Side-chain replacements in a nanobody modelled against a Bacillus cereus group amidase-domain protein

The starting design was a nanobody (VHH) of 123 residues, placed with all three CDRs against a helix and the following loop of its target, an N-acetylmuramoyl-L-alanine amidase C-terminal domain-containing protein from the Bacillus cereus group. All structures and binding outcomes described here were computational predictions, not assay measurements. Residues are numbered sequentially along each chain, without an antibody numbering scheme.

Target sequence: VGGSQPTPPPNQKRNIVEVGGIGKENLAELVSALHSVKMTGNLNLKSDGYIYPVTEPTSDFQLKAFTEYLDRKGWVYTVK

Starting nanobody: QVQLVESGGGLVQAGGSLRLSCAASGRTSSLNSMGWFRQAPGKERESVAAILLIGGVTHYADSVKGRFTISRDNSKNTVYLQMNSLKPEDTAVYYCAASRRLAFDIEEYYDYWGQGTQVTVSS

Predicted starting complex, target first:
């Protein structure tokens, strides 16, 4: 367990959270959740008619808050 | 490499209506969001309304809910702001903005900005 660190990094570590296909009727709720933690990302509408968000947490808080939300909804996601 | 051109601003009496338009051109296929911001003299620029270009989810500032409506033309990358029941407090330069990301009211996420159009609401 830890010695001293010479300098914390100046940048936040980024992860990618890919959310499995969601129907258009769920988009407003997903976007509200992203907005509540000030997260962003891209929406990808695929030919199957579902939306596959690629979201970009920039802090451990955002990552934790958003993945806890996805867990509560039971939506499939991958953290990269 | 996206250009935004606003139109529809002008002078209107309190209680009146205006419809602003914003046409996006250039590399528009990468856009995810468009929205409207405004800046009154001596105040910071603030979000007014935003719309996602996929799914059409909208967001509004509390001060304009029920009076303003953002919409888009599905055949073009054009968004509109219908402003009803205008008040002198709505007087500002209105800016169209666009983002490659989900941006809503978060100004830092908007990549492209128009030059602005003046809206003046007289009493």
């Amino acid at each position: 367990v830890g010695g001293s660190q010479p300098t914390p990094p100046p940048n936040q570590k980024r992860n990618i959270v890919e959310v499995g296909g969601i129907g258009k009727e769920n988009l407003a709720e997903l976007v509200s959740a992203l907005h509540s933690v000030k997260m962003t990302g891209n929406l990808n509408l695929k030919s199957d008619g579902y939306i596959y968000p690629v979201t970009e947490p920039t802090s451990d808080f955002q990552l934790k808050a958003f993945t806890e939300y996805l867990d509560r909804k039971g939506w499939v996601y991958t953290v990269k | 490499q996206v250009q935004l051109v606003e139109s529809g601003g002008g002078l209107v009496q309190a209680g009146g209506s205006l419809r602003l338009s914003c046409a996006a051109s250039g590399r528009t296929s990468s856009l995810n969001s468009m929205g409207w911001f405004r800046q009154a003299p001596g105040k910071e620029r603030e979000s007014v309304a935003a719309i996602l270009l996929i799914g059409g989810v909208t967001h509004y500032a509390d001060s304009v809910k029920g009076r303003f409506t953002i919409s888009r033309d599905n055949s073009k990358n054009t968004v509109y702001l219908q402003m009803n029941s205008l008040k002198p407090e709505d007087t500002a330069v209105y800016y169209c903005a666009a983002s490659r990301r989900l941006a809503f009211d978060i100004e830092e996420y908007y990549d492209y900005w128009g030059q602005g159009t003046q809206v003046t609401v007289s009493s």

In CDR2, Leu52 and Val57 rested on the target helix at Leu27, Ala28 and Val31, while Ile54 reached target Leu43 in the loop. Asn32 of CDR1 hydrogen-bonded to the backbone of that leucine. In CDR3, Phe104 and Asp105 met the helix around target His35, and Arg101, Leu102, Ile106 and Tyr109 lined the target loop between Lys38 and Leu43. Each variant was built on, and compared with, the best design so far, called the template.

The first variant, L52Q/V57T/Y109N, replaced Leu52, which touched target Val31; Val57, which touched target Leu27 and Ala28; and Tyr109, which lay on target Thr40 and hydrogen-bonded to the Lys38 backbone. Predicted binding was weaker. No reliable pose emerged, so new contacts could not be assigned. Polar groups may have suited the nonpolar helix face poorly, although the loss of the tyrosine ring could also have mattered.

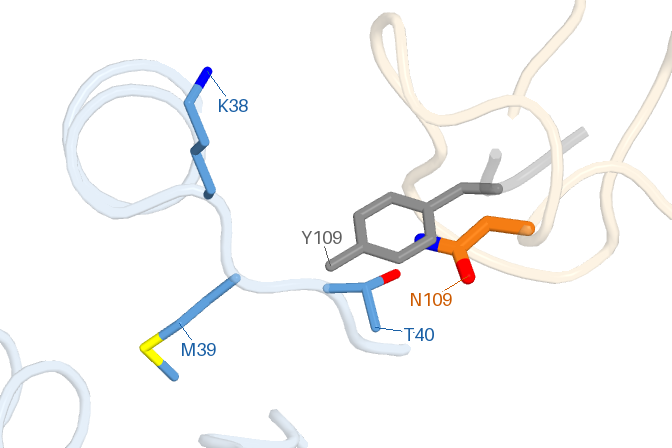
Y109N beside target Lys38, Met39 and Thr40, with the old side chain in gray, the new one in orange and target residues in blue. Only one of the repeated predictions is pictured each time, with dashes for its possible hydrogen bonds; only those that persist from model to model count as bonds in the text.

N32Q/F104I/Y109G lengthened the amide that bonded to the target Leu43 backbone and removed two rings, that of Phe104 from target Val31 and His35 and that of Tyr109 from the loop. The combination was disfavored by the calculation. Its placement was uncertain, and the loss of aromatic surface was only one possible cause.

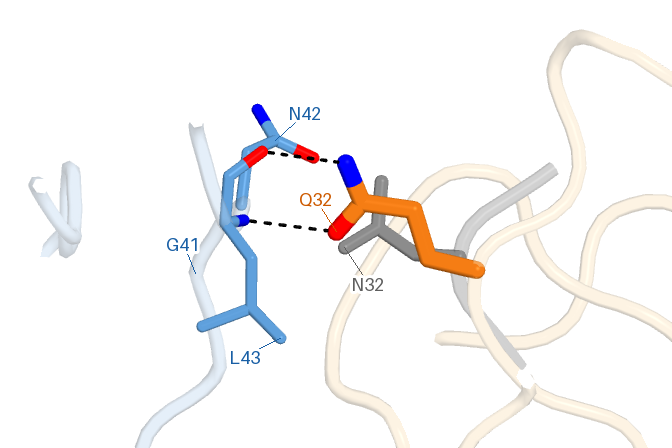
N32Q near target Gly41, Asn42 and Leu43.

N32R/Y109R put arginine at two positions that hydrogen-bonded to the target backbone, at Leu43 and Lys38 respectively. It was predicted to weaken binding, and the model again settled on no clear arrangement. Long, charged side chains may have fitted poorly so close to the loop.

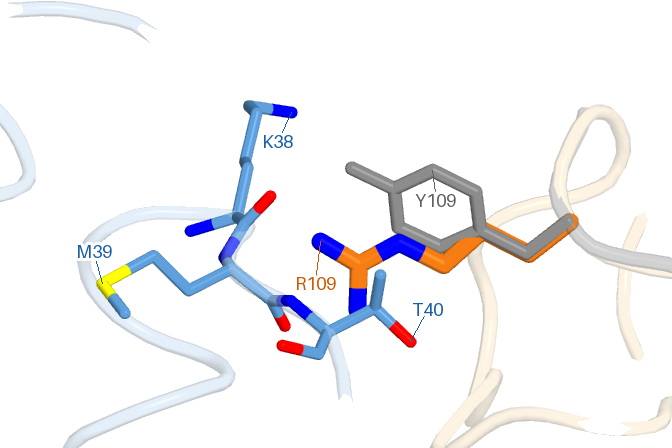
Y109R near target Lys38, Met39 and Thr40, with the variant superimposed on the earlier design's pose.

R100S/L102F/I106E altered CDR3, where Arg100 grazed target Asn42, Leu102 lay against target Gly41 and Leu43, and Ile106 touched target Lys38. Predicted binding was stronger, and this variant became the template. Phe102 kept the leucine's backbone hydrogen bonds to target Thr40 and Gly41, while its ring contacted Val31, Leu34, His35 and Leu43. Ser100 formed a backbone hydrogen bond with target Asn42, and Glu106 a hydrogen bond with His35. Elsewhere, Ile54 reached target Ile51, and Asp105 lost its packing against His35. Filling the space between helix and loop with a ring was a plausible source of the gain, but the replacements were not tested separately.

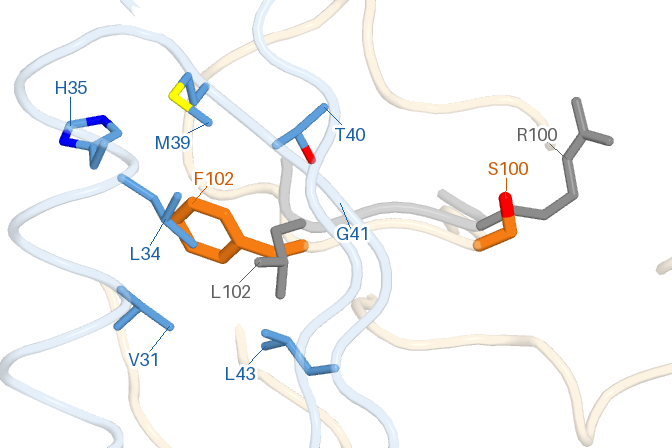
L102F and R100S with target Val31, Leu34, His35, Met39, Thr40, Gly41 and Leu43.

In N32L/V57M/R101L, the replaced residues were Asn32, now against target Asn42 and Leu43; Val57, on target Leu27 and Ala28; and Arg101, along target Thr40 and Gly41. The result was computed to be strongly unfavorable, with no dependable pose. A leucine side chain cannot reproduce the hydrogen bond of Asn32, which may have contributed.

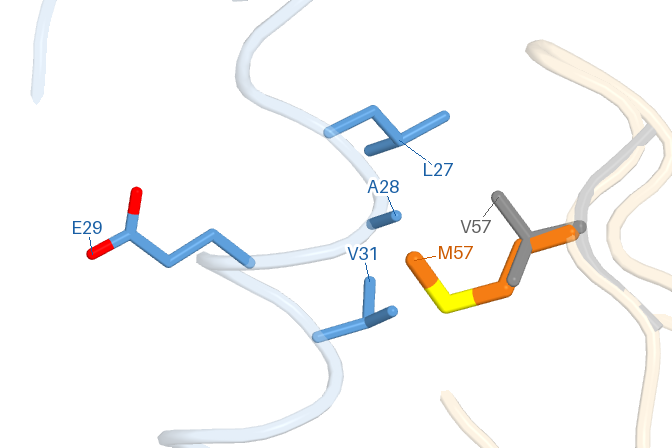
V57M near target Leu27, Ala28, Glu29 and Val31, with the variant overlaid on the earlier design's pose.

N32R/L52M/G55S changed the same asparagine, together with Leu52, which now touched target Leu27, Val31 and Leu43, and Gly55, which skimmed Leu27. Predicted binding was much weaker. The complex could not be modelled with confidence, leaving the cause open, although both variants with Arg32 had fared poorly.

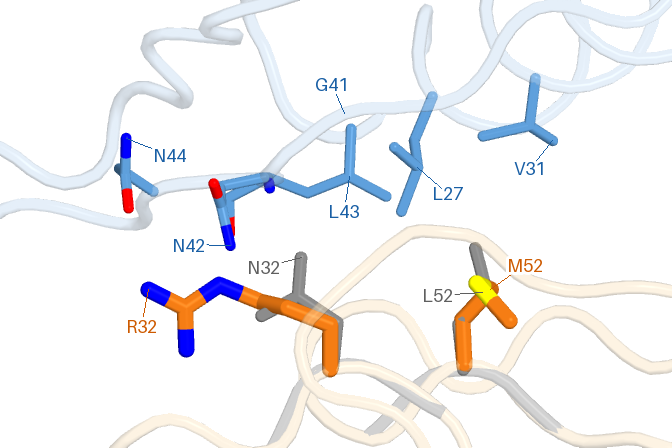
L52M and N32R near target Leu27, Val31 and Gly41 to Asn44, with the variant placed on the earlier design's pose.

N32G/V57T removed the side chain that bonded to target Leu43 and added a hydroxyl at the position facing target Leu27 and Ala28. The calculation disfavored the pair. Gly32 made no lasting contact, Thr57 only brushed Ala28, and Asp105 lost its hydrogen bond to target His35, although Ile54 gained contact with Leu27. Either the missing loop anchor or the poorer helix packing could have been responsible.

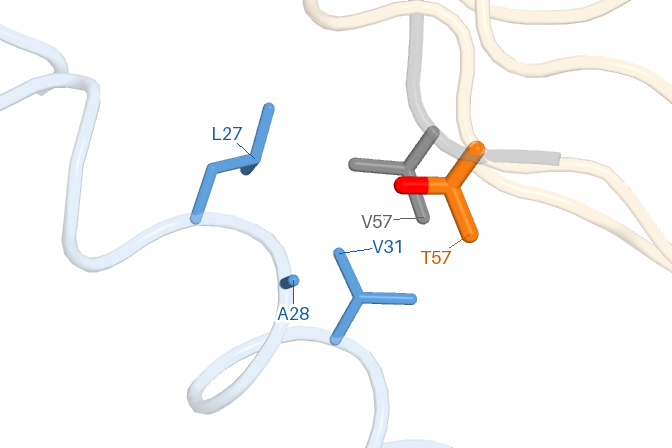
V57T facing target Leu27, Ala28 and Val31.

Y109F removed only the hydroxyl of Tyr109, the residue that lay on target Thr40 and bonded to the Lys38 backbone. It was predicted to strengthen binding and was carried forward. Phe109 settled against target Lys38, Met39 and Thr40, while the contact of Ile54 with target Ile51 and the bond from Glu106 to target His35 disappeared. Broader nonpolar contact with the loop apparently outweighed the hydroxyl's bond, which would have had to compete with water.

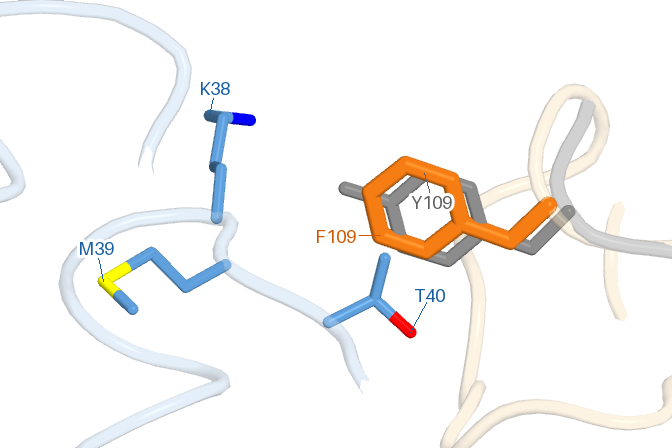
Y109F against target Lys38, Met39 and Thr40.

S33T/G56D replaced one residue in CDR1 and one in CDR2, neither in steady contact with the target. The pair was computed to be favorable and joined the template. Neither new side chain engaged the target, but Asn32 gained packing against target Leu43 and Ile54 against Leu27, while Leu52 lost contact with Leu43. The contacts did not clearly explain the gain, which may have reflected a change in CDR shape.

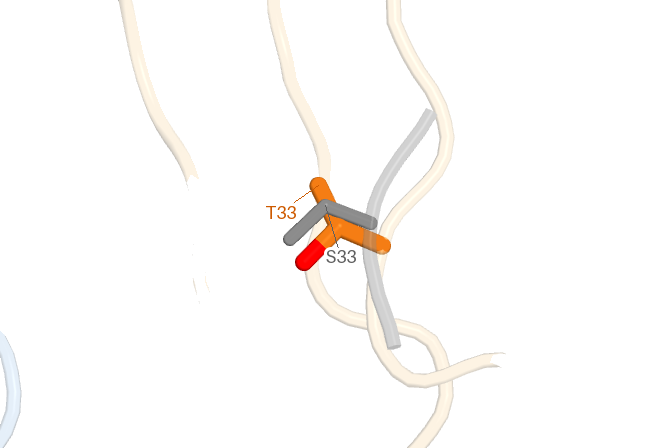
S33T, with no target residue near enough to be drawn.

G55I/S100T/F102L altered Gly55, at the edge of target Leu27; Ser100, with its backbone bond to target Asn42; and Phe102, between helix and loop. Predicted binding was far weaker. Leu102 retained its backbone bonds but did not reach target Val31, Leu34 or His35, and Thr100 lost the bond to Asn42. Ile55 contacted target Leu27, but Leu52, Ile54 and Val57 all lost it, suggesting that added bulk had displaced CDR2. Any of these losses could have contributed.

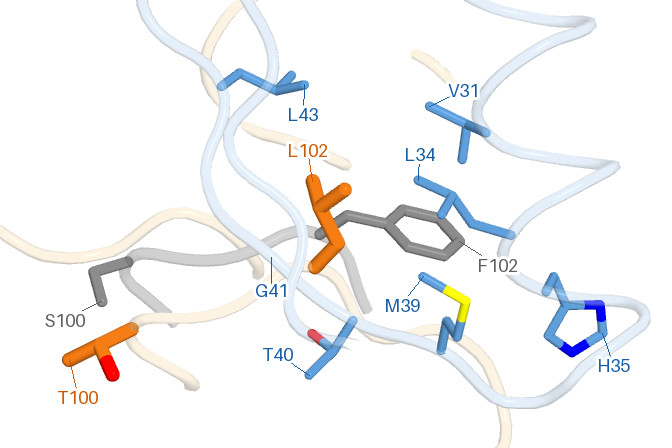
F102L and S100T with target Val31, Leu34, His35, Met39, Thr40, Gly41 and Leu43.

L52V/V57M/S100V shortened Leu52, which touched target Leu27 and Val31, lengthened Val57 beside Leu27 and Ala28, and replaced the serine bonded to target Asn42. This variant was disfavored by the calculation. Val100 preserved the backbone bond, showing that it did not need a serine, and Met57 extended to target Val31. Val52, however, left the helix and only grazed target Leu43, against which Asn32 no longer packed. The methionine seemingly did not make up for the leucine's lost reach.

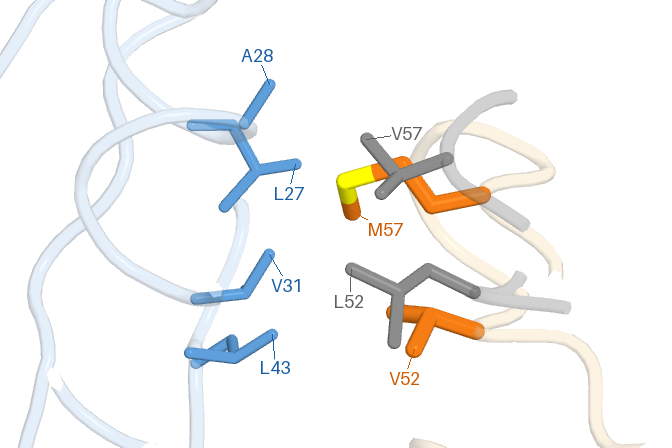
V57M and L52V near target Leu27, Ala28, Val31 and Leu43.

F109D exchanged the ring lying on target Lys38, Met39 and Thr40 for a carboxylate. The replacement was computed to be highly unfavorable. Asp109 made only slight contact with Thr40 and formed no salt bridge with Lys38. Asn32 lost packing against target Leu43, although Leu52 gained it and Asp105 moved against target His35. This stretch of loop appeared to need nonpolar cover more than a complementary charge.

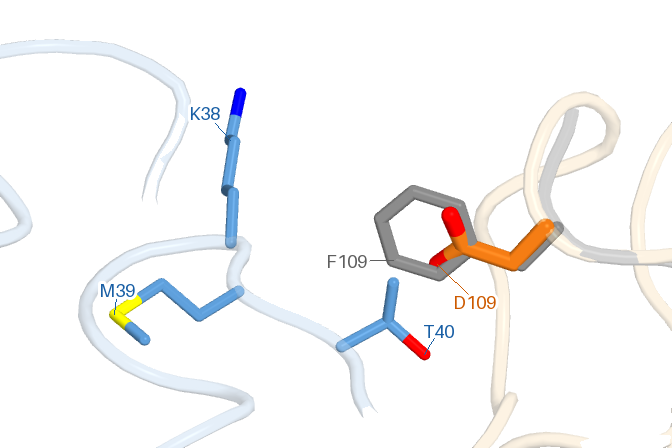
F109D beside target Lys38, Met39 and Thr40.

L52I/F102L/F109Y changed Leu52 on the target helix, Phe102 between helix and loop, and Phe109 on the loop. It was predicted to weaken binding greatly. Ile52 merely skimmed target Leu43, Leu102 again fell short of the helix, and Tyr109 touched only target Thr40. The Asp105 bond to target His35 also went, as did packing of Asn32 on Leu43 and of Arg101 on Gly41. Thinner packing at all three sites probably loosened the interface as a whole.

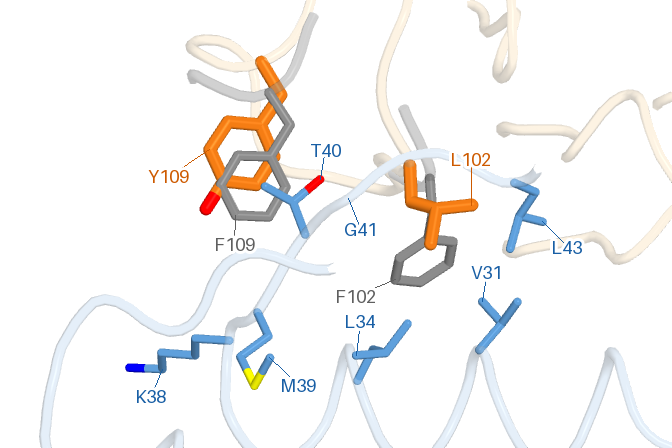
F102L and F109Y with target Val31, Leu34, Lys38 to Gly41, and Leu43.

F109L placed an aliphatic side chain where the ring covered target Lys38 to Thr40. Predicted binding was weaker. Leu109 kept only the Thr40 contact, suggesting that hydrophobicity alone was insufficient and that the ring's length and flat face mattered.

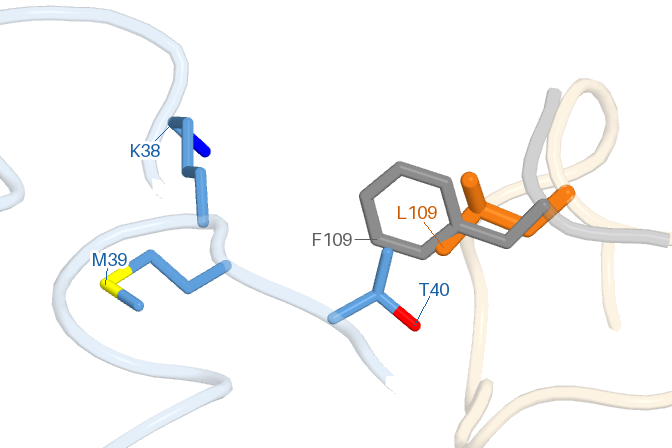
F109L next to target Lys38, Met39 and Thr40.

E108N neutralized a CDR3 residue with no steady target contact. Predicted binding was essentially unchanged, and the template was retained. Asn108 also stayed clear of the target. Glu106 gained a salt bridge with target Lys38, Leu52 contact with Leu43 and Asp105 contact with His35, but these additions brought no evident benefit.

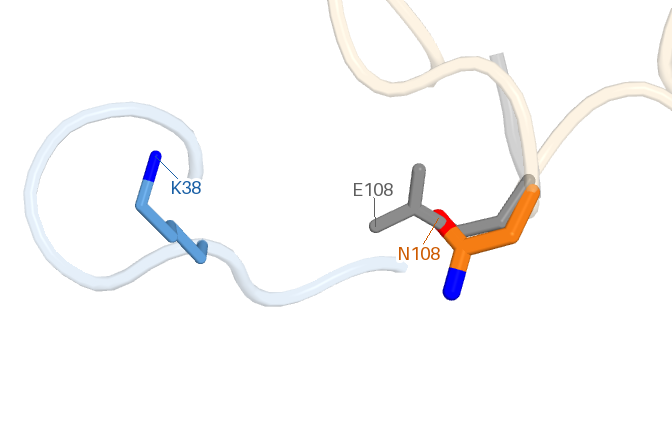
E108N near target Lys38.

L52I/E106I/F109Y replaced Leu52 on target Leu27 and Val31, Glu106 at the fringe of target His35, and Phe109 on the loop. The set was computed to be unfavorable. Ile106 and Tyr109 recovered their starting contacts, including the bond to the target Lys38 backbone, whereas Ile52 only grazed target Leu27 and Leu43. The penalty was smaller than for L52I/F102L/F109Y, consistent with an important role for Phe102, although the two variants also differed at position 106.

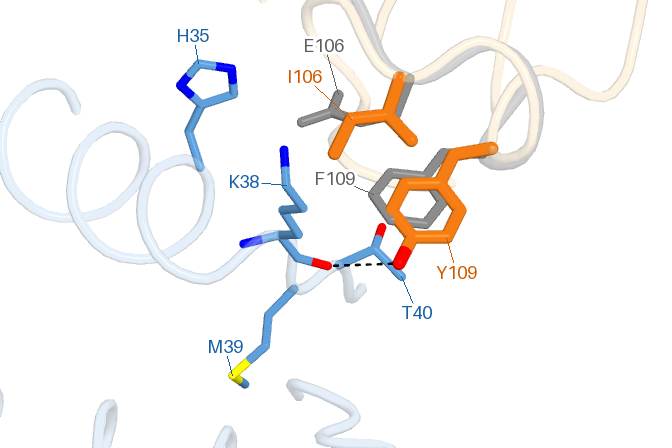
F109Y and E106I with target His35, Lys38, Met39 and Thr40.

F104Q put an amide in place of the ring resting on target Val31 and His35. It was predicted to weaken binding. Gln104 kept His35 but lost Val31, as did Leu52, and Asn32 lost packing against target Leu43. The ring probably both covered the nonpolar helix surface and supported its neighbors.

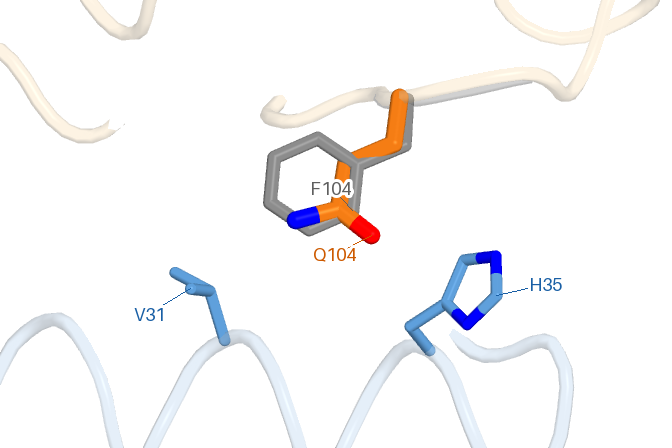
F104Q facing target Val31 and His35.

The best design overall was the template obtained after S33T/G56D, which carried S33T/G56D/R100S/L102F/I106E/Y109F. Its predicted binding was far stronger than that of the starting design, and its interface was modelled with confidence.

Final nanobody: QVQLVESGGGLVQAGGSLRLSCAASGRTSSLNTMGWFRQAPGKERESVAAILLIGDVTHYADSVKGRFTISRDNSKNTVYLQMNSLKPEDTAVYYCAASSRFAFDEEEFYDYWGQGTQVTVSS

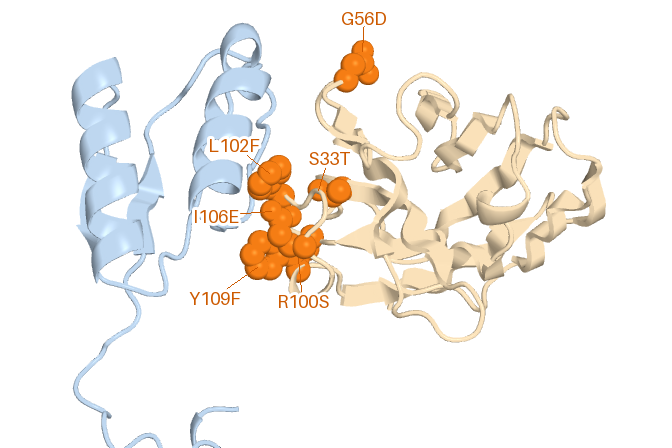
The final complex, with the target in pale blue, the nanobody in pale orange and side chains that differ from the start as orange spheres.

Taken together, the predictions favored three phenylalanines in CDR3: Phe102 among target Val31, Leu34, His35 and Leu43; Phe104 over Val31 and His35; and Phe109 along Lys38 to Thr40. Single replacements supported the last two, whereas the case for Phe102 rested on combined variants. In CDR2, the favored designs kept aliphatic Leu52, Ile54 and Val57 around target Leu27, with Gly55 left small. Polar anchoring came from Asn32 to the target Leu43 backbone, from the backbones of Ser100 and Phe102 to target Thr40 through Asn42, and from Asp105 to target His35, with Arg101 lying along the loop. The predictions argued against a polar group at 104 and against charge, a hydroxyl or a smaller side chain at 109. Less directly, because they were changed only in combination, they also argued against replacing Asn32, Leu52 or Val57, or shrinking Phe102.